User: The target is the bacterial NETI protein, possibly just one domain of it: MPKNKNKQQNKSQPNKKRFSVEEGETISACLERMKQAGYQPIRRIEKPIFQENQAGVEPVSQEIIFDAIRIKSEH

The starting design is a 91-residue minibinder: SNAKSRLISAREFVLMLIRFVESQLRLVSPEEEDFREILNMYLYALRLHLRMAEKASSEEEKDSIYERVARVRRFLMRHVRAFLAQKAAQQ

Backbone model:
């Protein structure tokens, strides 16, 4: 399959997009997926993941999220 | 049962951290929406622990709350340090 058939979708893509590092994905793989989608990272966000238990709510892990901006291909 | 005496109560410990997070929320720019959201998540967790510390009647209960709050503090400080490191790199 060609990588991306819909050029019209690429033209209507948002200027900013969020990419989360997926389960089983390395940070490097996420950054490559982002580049293939036409985006480059501008900041990294580490959001806590909280788990409820009988005594309350506590942090157990982190989700790594990148804010990304569309790569400009023309001057 | 603890090898060393705690210097402050579980309640005082939680209150100290709540005041710390509230001070961060006053200092952090409104544009830092993601970091402010993270701080509010911690504030919610800490306020829940405060209510539990206020209701605790046994020493086992108080010790358990203290240990949970200590864990929350470690995660909170990691996020604060990461944020500050990112801000320093942007300057």

Where do they meet?

Advisor: The binder's third and fourth helices lie against the target's strands and an adjoining loop. Helix 3 sets acidic side chains against target Arg18, Arg43 and Lys47, and covers the nonpolar Pro48, Phe50 and Val57. Helix 4 reaches target Ala55, Glu58 and Pro59 and hydrogen-bonds to the strand backbone. All structures and binding outcomes here are predictions, with no experimental measurements behind them.

User: What does the first round, p.Asp34Asn/p.Arg71Gln/p.Gln86Tyr, do to the binder?

Advisor: It is predicted to bind worse, so the start remains the working design. Binder Asp34 originally forms salt bridges with target Arg18 and Arg43, binder Arg71 pairs with target Glu58, and binder Gln86 bonds to the backbone of target Arg44. The variant cannot be placed reliably, so lost charge pairing is only a plausible cause.

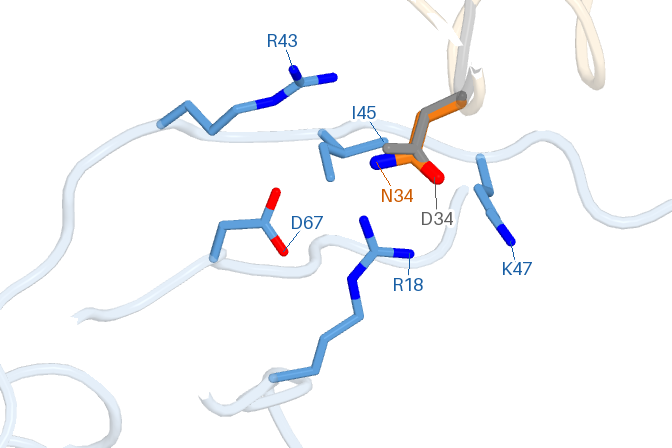
The p.Asp34Asn swap is overlaid on the earlier pose, with the old side chain gray, the new one orange, and target Arg18, Arg43, Ile45, Lys47 and Asp67 blue. Dashes in these pictures mark polar contacts in a single prediction; the text follows the consensus of the predictions, so the two can differ.

User: What about p.Phe75Trp, in helix 4?

Advisor: Predicted binding is far better, and this becomes the working design. Phenylalanine rests only on target Pro59, whereas tryptophan extends along Val60, Ser61 and Gln62 too. Its larger ring probably helps by covering more strand. Binder Val72 also meets target Glu58, though binder Arg71 loses its backbone bond to target Pro59.

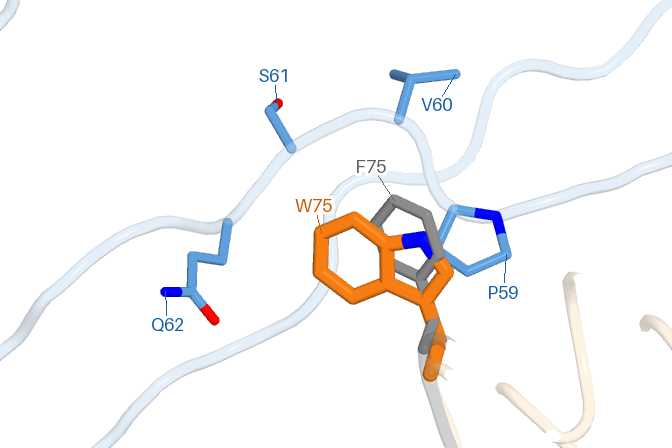
The p.Phe75Trp swap appears beside target Pro59, Val60, Ser61 and Gln62.

User: And p.Tyr44Leu/p.Arg68Ala/p.Gln86Asn?

Advisor: Modelled binding is about the same, so the swaps are not kept. Binder Tyr44 has little contact to lose. Positions 68 and 86 give up backbone hydrogen bonds, but Ala68 still lies against target Ala55 and Glu58. Binder His49 gains bonds to the backbone of target Ala55 and Val57, possibly compensating.

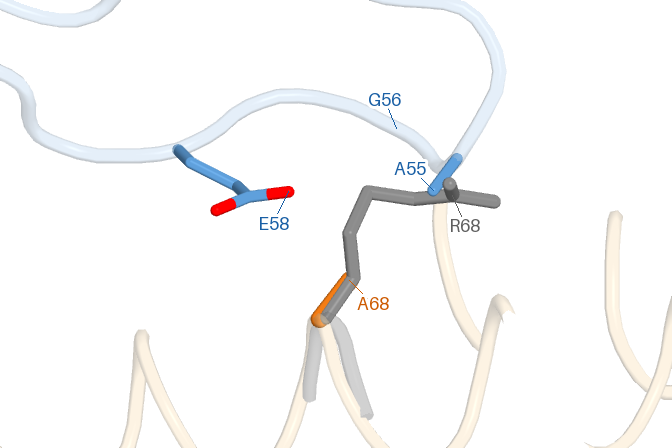
The p.Arg68Ala swap is shown with target Ala55, Gly56 and Glu58.

User: How does p.His49Asn/p.Met52Gly/p.His79Thr fare?

Advisor: It is expected to bind much as before, and the working design stands. Binder Asn49 trades packing for a backbone bond to target Val57, while Gly52 has no side chain to cover target Ala55 and Gly56. Binder Thr79 only grazes target Glu46, losing histidine's backbone bond. The contacts don't clearly explain why this costs so little.

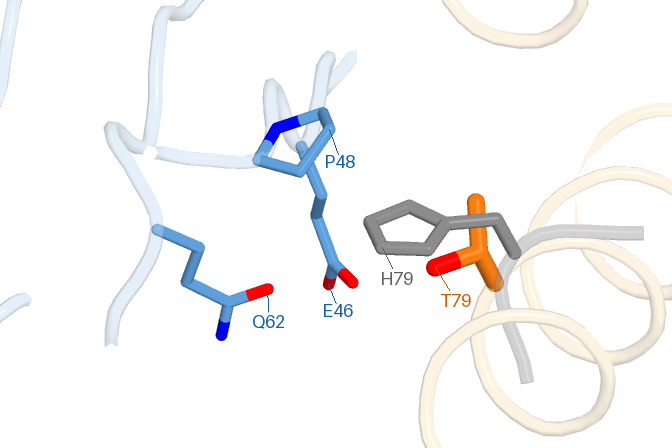
Target Glu46, Pro48 and Gln62 are drawn around p.His79Thr.

User: What about p.His79Leu alone?

Advisor: Predicted binding is essentially unchanged, and histidine stays. Leucine cannot hydrogen-bond to the backbone of target Glu46 and no longer rests on Pro48. The salt bridge from binder Glu37 to target Lys47 also goes. These contacts appear dispensable in this setting.

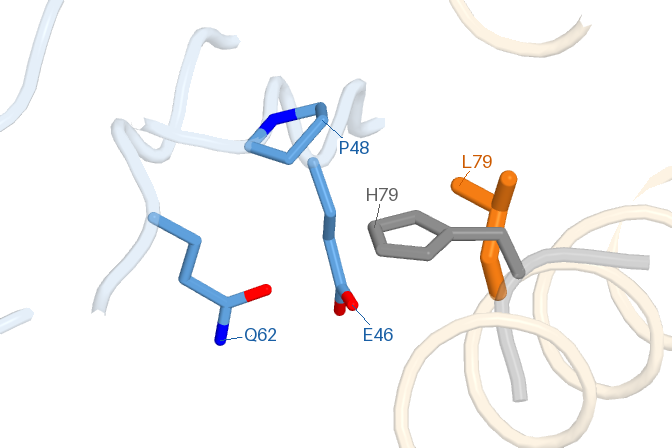
The p.His79Leu swap appears with target Glu46, Pro48 and Gln62.

User: What comes of p.Leu48Val/p.Met52Lys/p.Val72Ile?

Advisor: This variant is predicted to bind better, and all three swaps join Trp75 in the working design. Binder Lys52 keeps methionine's contact with target Ala55 and Gly56 and adds a hydrogen bond to the backbone of Gln54. A long chain tipped with a donor plausibly suits that loop. Binder Val48 still touches target Val57, and binder Ile72 still touches target Glu58. No one swap can be given the credit.

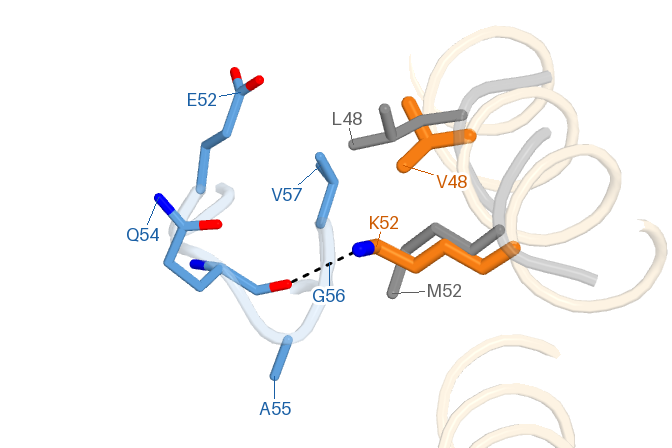
The p.Met52Lys/p.Leu48Val swaps are shown with target Glu52, Gln54, Ala55, Gly56 and Val57.

User: And p.Ile38Gln/p.Val48Met/p.His79Asp?

Advisor: Computed binding is far worse, so the set is dropped. Binder Gln38 still meets target Lys47 and Pro48, but brings a polar amide to a formerly hydrophobic contact. Binder Met48 stays on target Val57. Binder Asp79 loses the backbone bond and puts negative charge near target Glu46. Since threonine and leucine are tolerated at 79, charge is a likelier problem there than the missing bond.

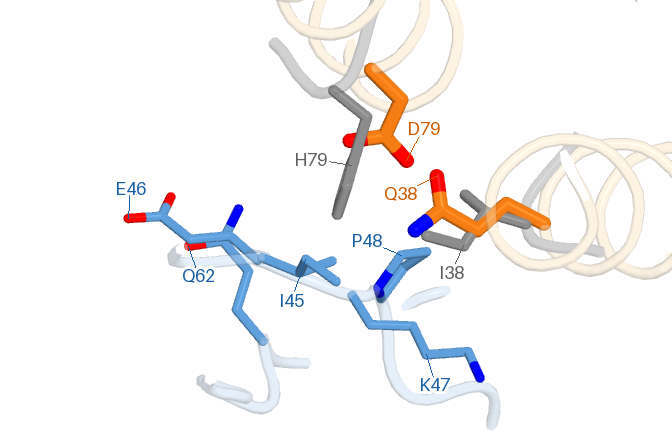
The p.Ile38Gln/p.His79Asp swaps appear with target Ile45, Glu46, Lys47, Pro48 and Gln62.

User: How about p.Met41Phe/p.His79Val/p.Gln86Leu?

Advisor: It is expected to bind far worse and is set aside. Binder Phe41 keeps target Phe50 but loses Pro48, as does binder Val79, which only brushes target Glu46. Binder Leu86 leans on target Arg43 instead of bonding to Arg44. A rigid ring may fit position 41 less well than flexible methionine, though that swap is not isolated.

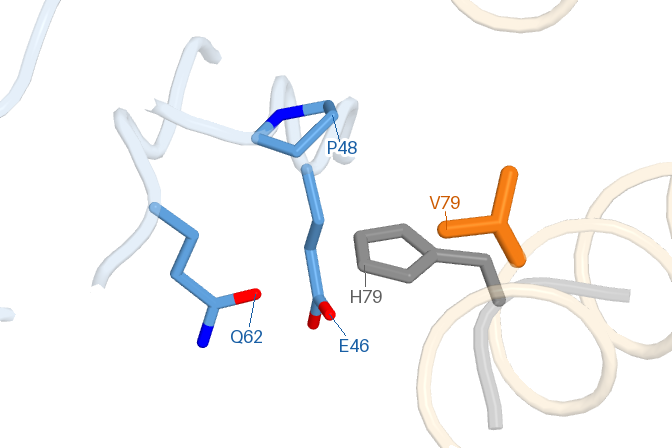
The p.His79Val swap is drawn beside target Glu46, Pro48 and Gln62.

User: What happens with p.His49Gly/p.Arg68Val/p.Arg78Asn?

Advisor: The binding prediction hardly moves, and nothing is carried forward. Binder Gly49 lets go of target Gly56 and Val57. Binder Val68 loses a backbone bond yet remains against target Ala55 and Glu58, and position 78 has no stable contact either way. New packing by binder Ile65 and Arg71 may offset the losses.

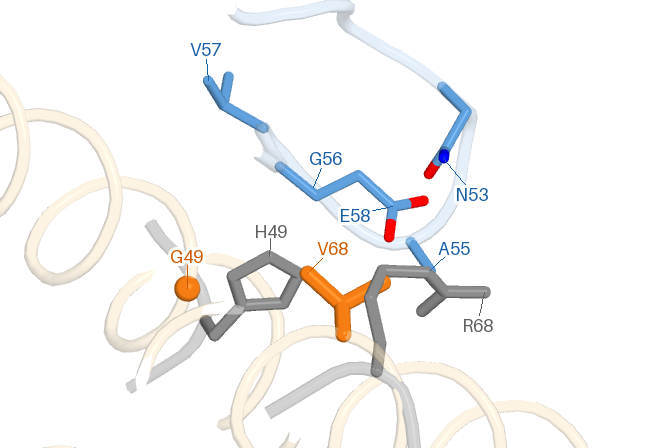
The p.Arg68Val/p.His49Gly swaps are shown with target Asn53, Ala55, Gly56, Val57 and Glu58.

User: And p.Tyr42Phe, in helix 3?

Advisor: Modelled binding stays about level, so tyrosine remains. Either ring covers target Pro48 and Phe50, suggesting that the hydroxyl adds little. Binder Ile38 slips off target Lys47 without evident cost.

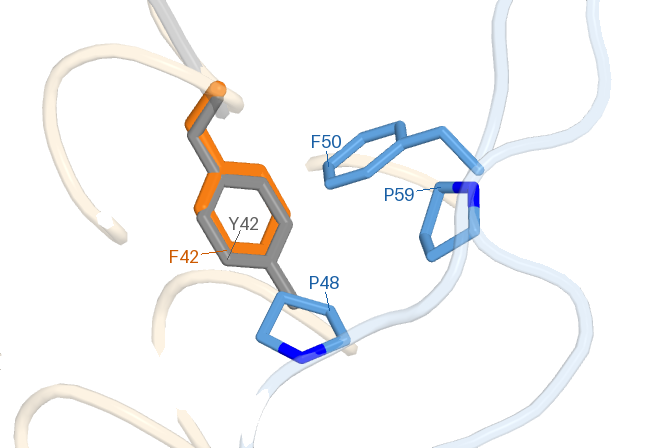
Target Pro48, Phe50 and Pro59 are drawn around p.Tyr42Phe.

User: What does p.Glu37Arg/p.Arg68Glu/p.Arg71Tyr do?

Advisor: It makes predicted binding far worse and is discarded. The working design pairs binder Glu37 with target Lys47, and binder Arg71 with target Glu58. These swaps remove both pairings and would put like charges near both target residues. Repulsion is a reasonable inference, but the variant has no dependable placement to confirm it.

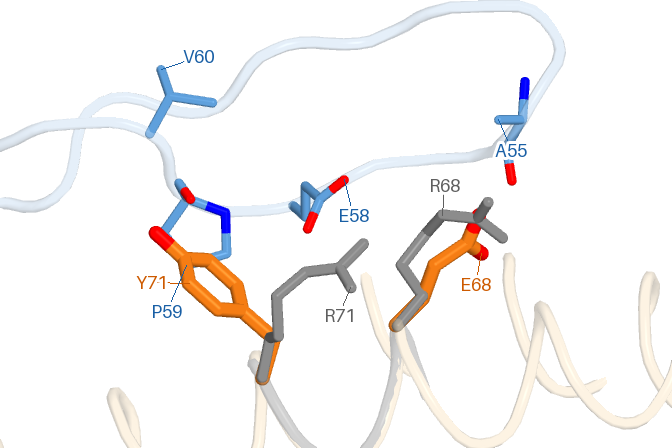
The p.Arg68Glu/p.Arg71Tyr swaps are overlaid on the earlier pose near target Ala55, Glu58, Pro59 and Val60.

User: How does the round with p.Tyr42Asp/p.Lys52His/p.Gln86Asn go?

Advisor: Worse binding is predicted, leaving the working design in place. Binder Asp42 scarcely reaches target Phe50 and leaves Pro48, and a small charged group is probably a poor cover for those rings. Binder His52 bonds to the backbone of target Ala55 instead of Gln54, while binder Asn86 loses the bond to target Arg44. Asn86 appears earlier in a neutral set, so suspicion falls more on the other two.

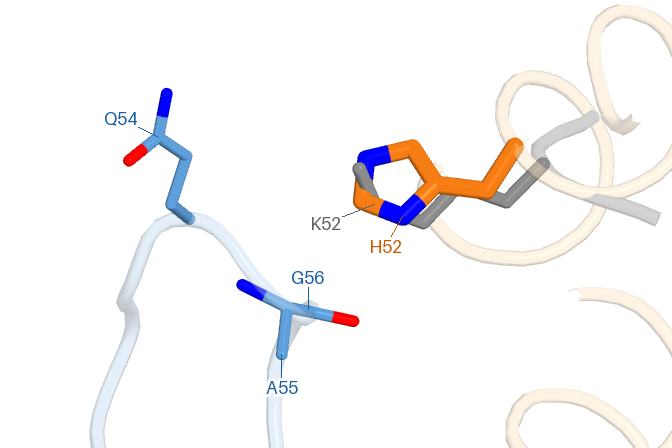
The p.Lys52His swap appears beside target Gln54, Ala55 and Gly56.

User: And p.Arg68Asn by itself?

Advisor: The variant is predicted to bind worse, so arginine stays. Asparagine keeps the backbone bond to target Ala55 but stops packing against Ala55 and Glu58. Alanine and valine do the reverse in their neutral sets, which suggests that packing matters more here than the hydrogen bond.

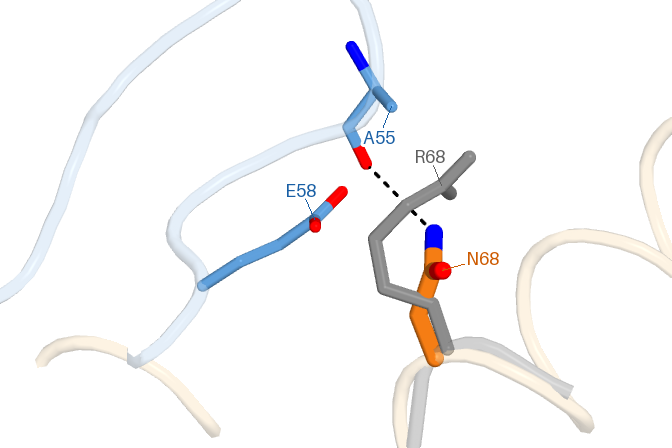
The p.Arg68Asn swap is shown with target Ala55 and Glu58.

User: What about p.Asp34Tyr/p.Met41Val/p.Arg71Tyr?

Advisor: Binding comes out far worse in the prediction, and none is adopted. Binder Tyr34 keeps target Ile45 but loses the salt bridge to Arg18. Binder Tyr71 lies on target Glu58 and Pro59, bonding to the latter's backbone, but offers no charge. The shorter binder Val41 misses target Pro48. The new contacts apparently cannot replace the lost charge pairs and coverage.

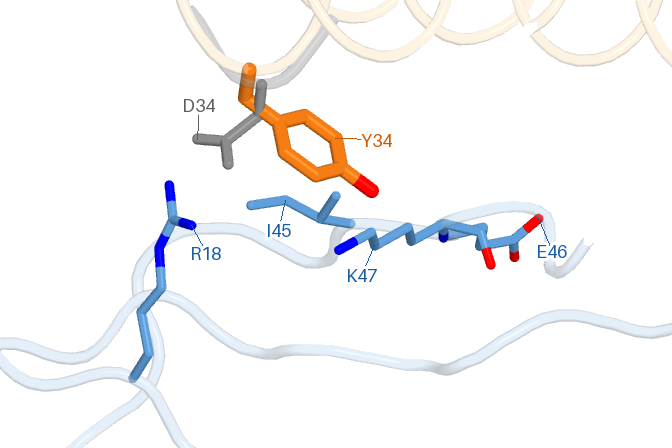
The p.Asp34Tyr swap appears with target Arg18, Ile45, Glu46 and Lys47.

User: And p.Phe83His?

Advisor: No real change in binding is predicted, and the swap is not kept. Neither side chain makes lasting contact with the target from this helix 4 position, which probably explains the indifference.

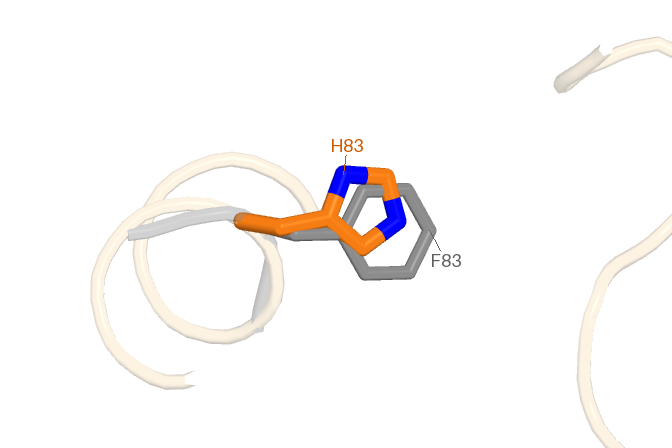
The p.Phe83His swap is shown with no target residue near enough to draw.

User: How does p.Tyr42Leu/p.Arg68His/p.Gln86Arg compare?

Advisor: It is modelled to bind far worse, so the working design holds. Binder Leu42 reaches target Phe50 but not Pro48. Binder His68 keeps its packing but loses the bond to target Ala55. Binder Arg86 gives up its backbone bond and brings positive charge close to target Arg43. That repulsion and the missing ring at 42 are the likelier causes.

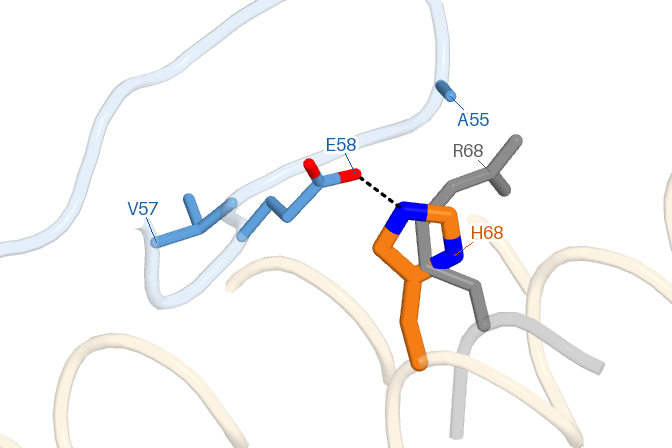
Target Ala55, Val57 and Glu58 are drawn around p.Arg68His.

User: What comes of p.Asp34Gln/p.Tyr42Met/p.Gln90Leu?

Advisor: Expected binding is far worse, and the swaps are left out. They remove the charge facing target Arg18 and the ring covering target Pro48 and Phe50. Binder Gln90 only skims target Arg43 to begin with, so the first two swaps seem more suspect, but the variant's placement is too uncertain to reveal new contacts.

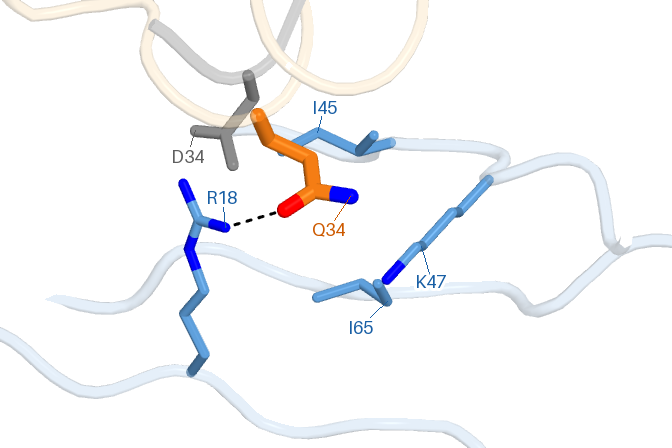
The p.Asp34Gln swap is overlaid on the earlier pose with target Arg18, Ile45, Lys47 and Ile65.

User: Which design is best overall?

Advisor: The one carrying p.Leu48Val/p.Met52Lys/p.Val72Ile/p.Phe75Trp, which has a confidently modelled interface and is predicted to bind far better than the start.

Its sequence is: SNAKSRLISAREFVLMLIRFVESQLRLVSPEEEDFREILNMYLYALRVHLRKAEKASSEEEKDSIYERVARIRRWLMRHVRAFLAQKAAQQ

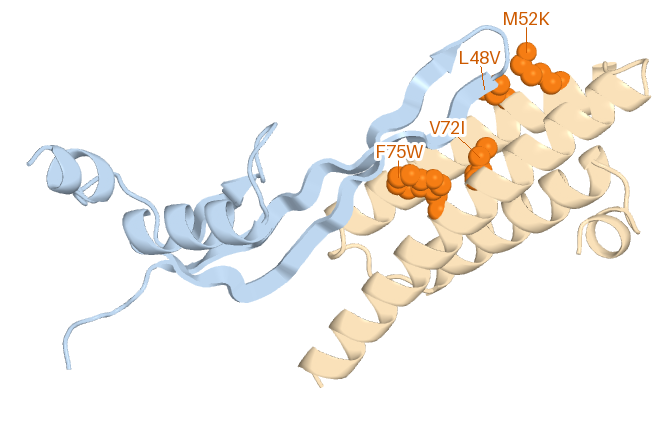
The whole complex shows the target in pale blue and the binder in pale orange, with side chains that differ from the start as orange spheres.

User: What does this target want from a binder?

Advisor: The predictions most clearly favor tryptophan at binder position 75, spread along target Pro59 to Ser61. They also favor binder Val48, Lys52 and Ile72 as a group, around target Gln54 to Glu58.

They appear to favor hydrophobic cover over target Pro48 and Phe50, supplied by binder Ile38, Met41 and an aromatic ring at 42. They lean toward complementary charges around that patch, with binder Asp34 facing target Arg18 and binder Arg71 facing target Glu58. These lessons rest mostly on combined swaps, so they are less certain. Position 68 seems to need a side chain that lies against target Ala55 and Glu58, while 49 and 83 tolerate the changes tried and 79 accepts leucine.

The predictions argue against shortening or adding polarity to the cover on target Pro48, neutralizing binder positions 34 and 71, and placing acids beside target Glu46 or Glu58 or bases beside target Arg43 or Lys47.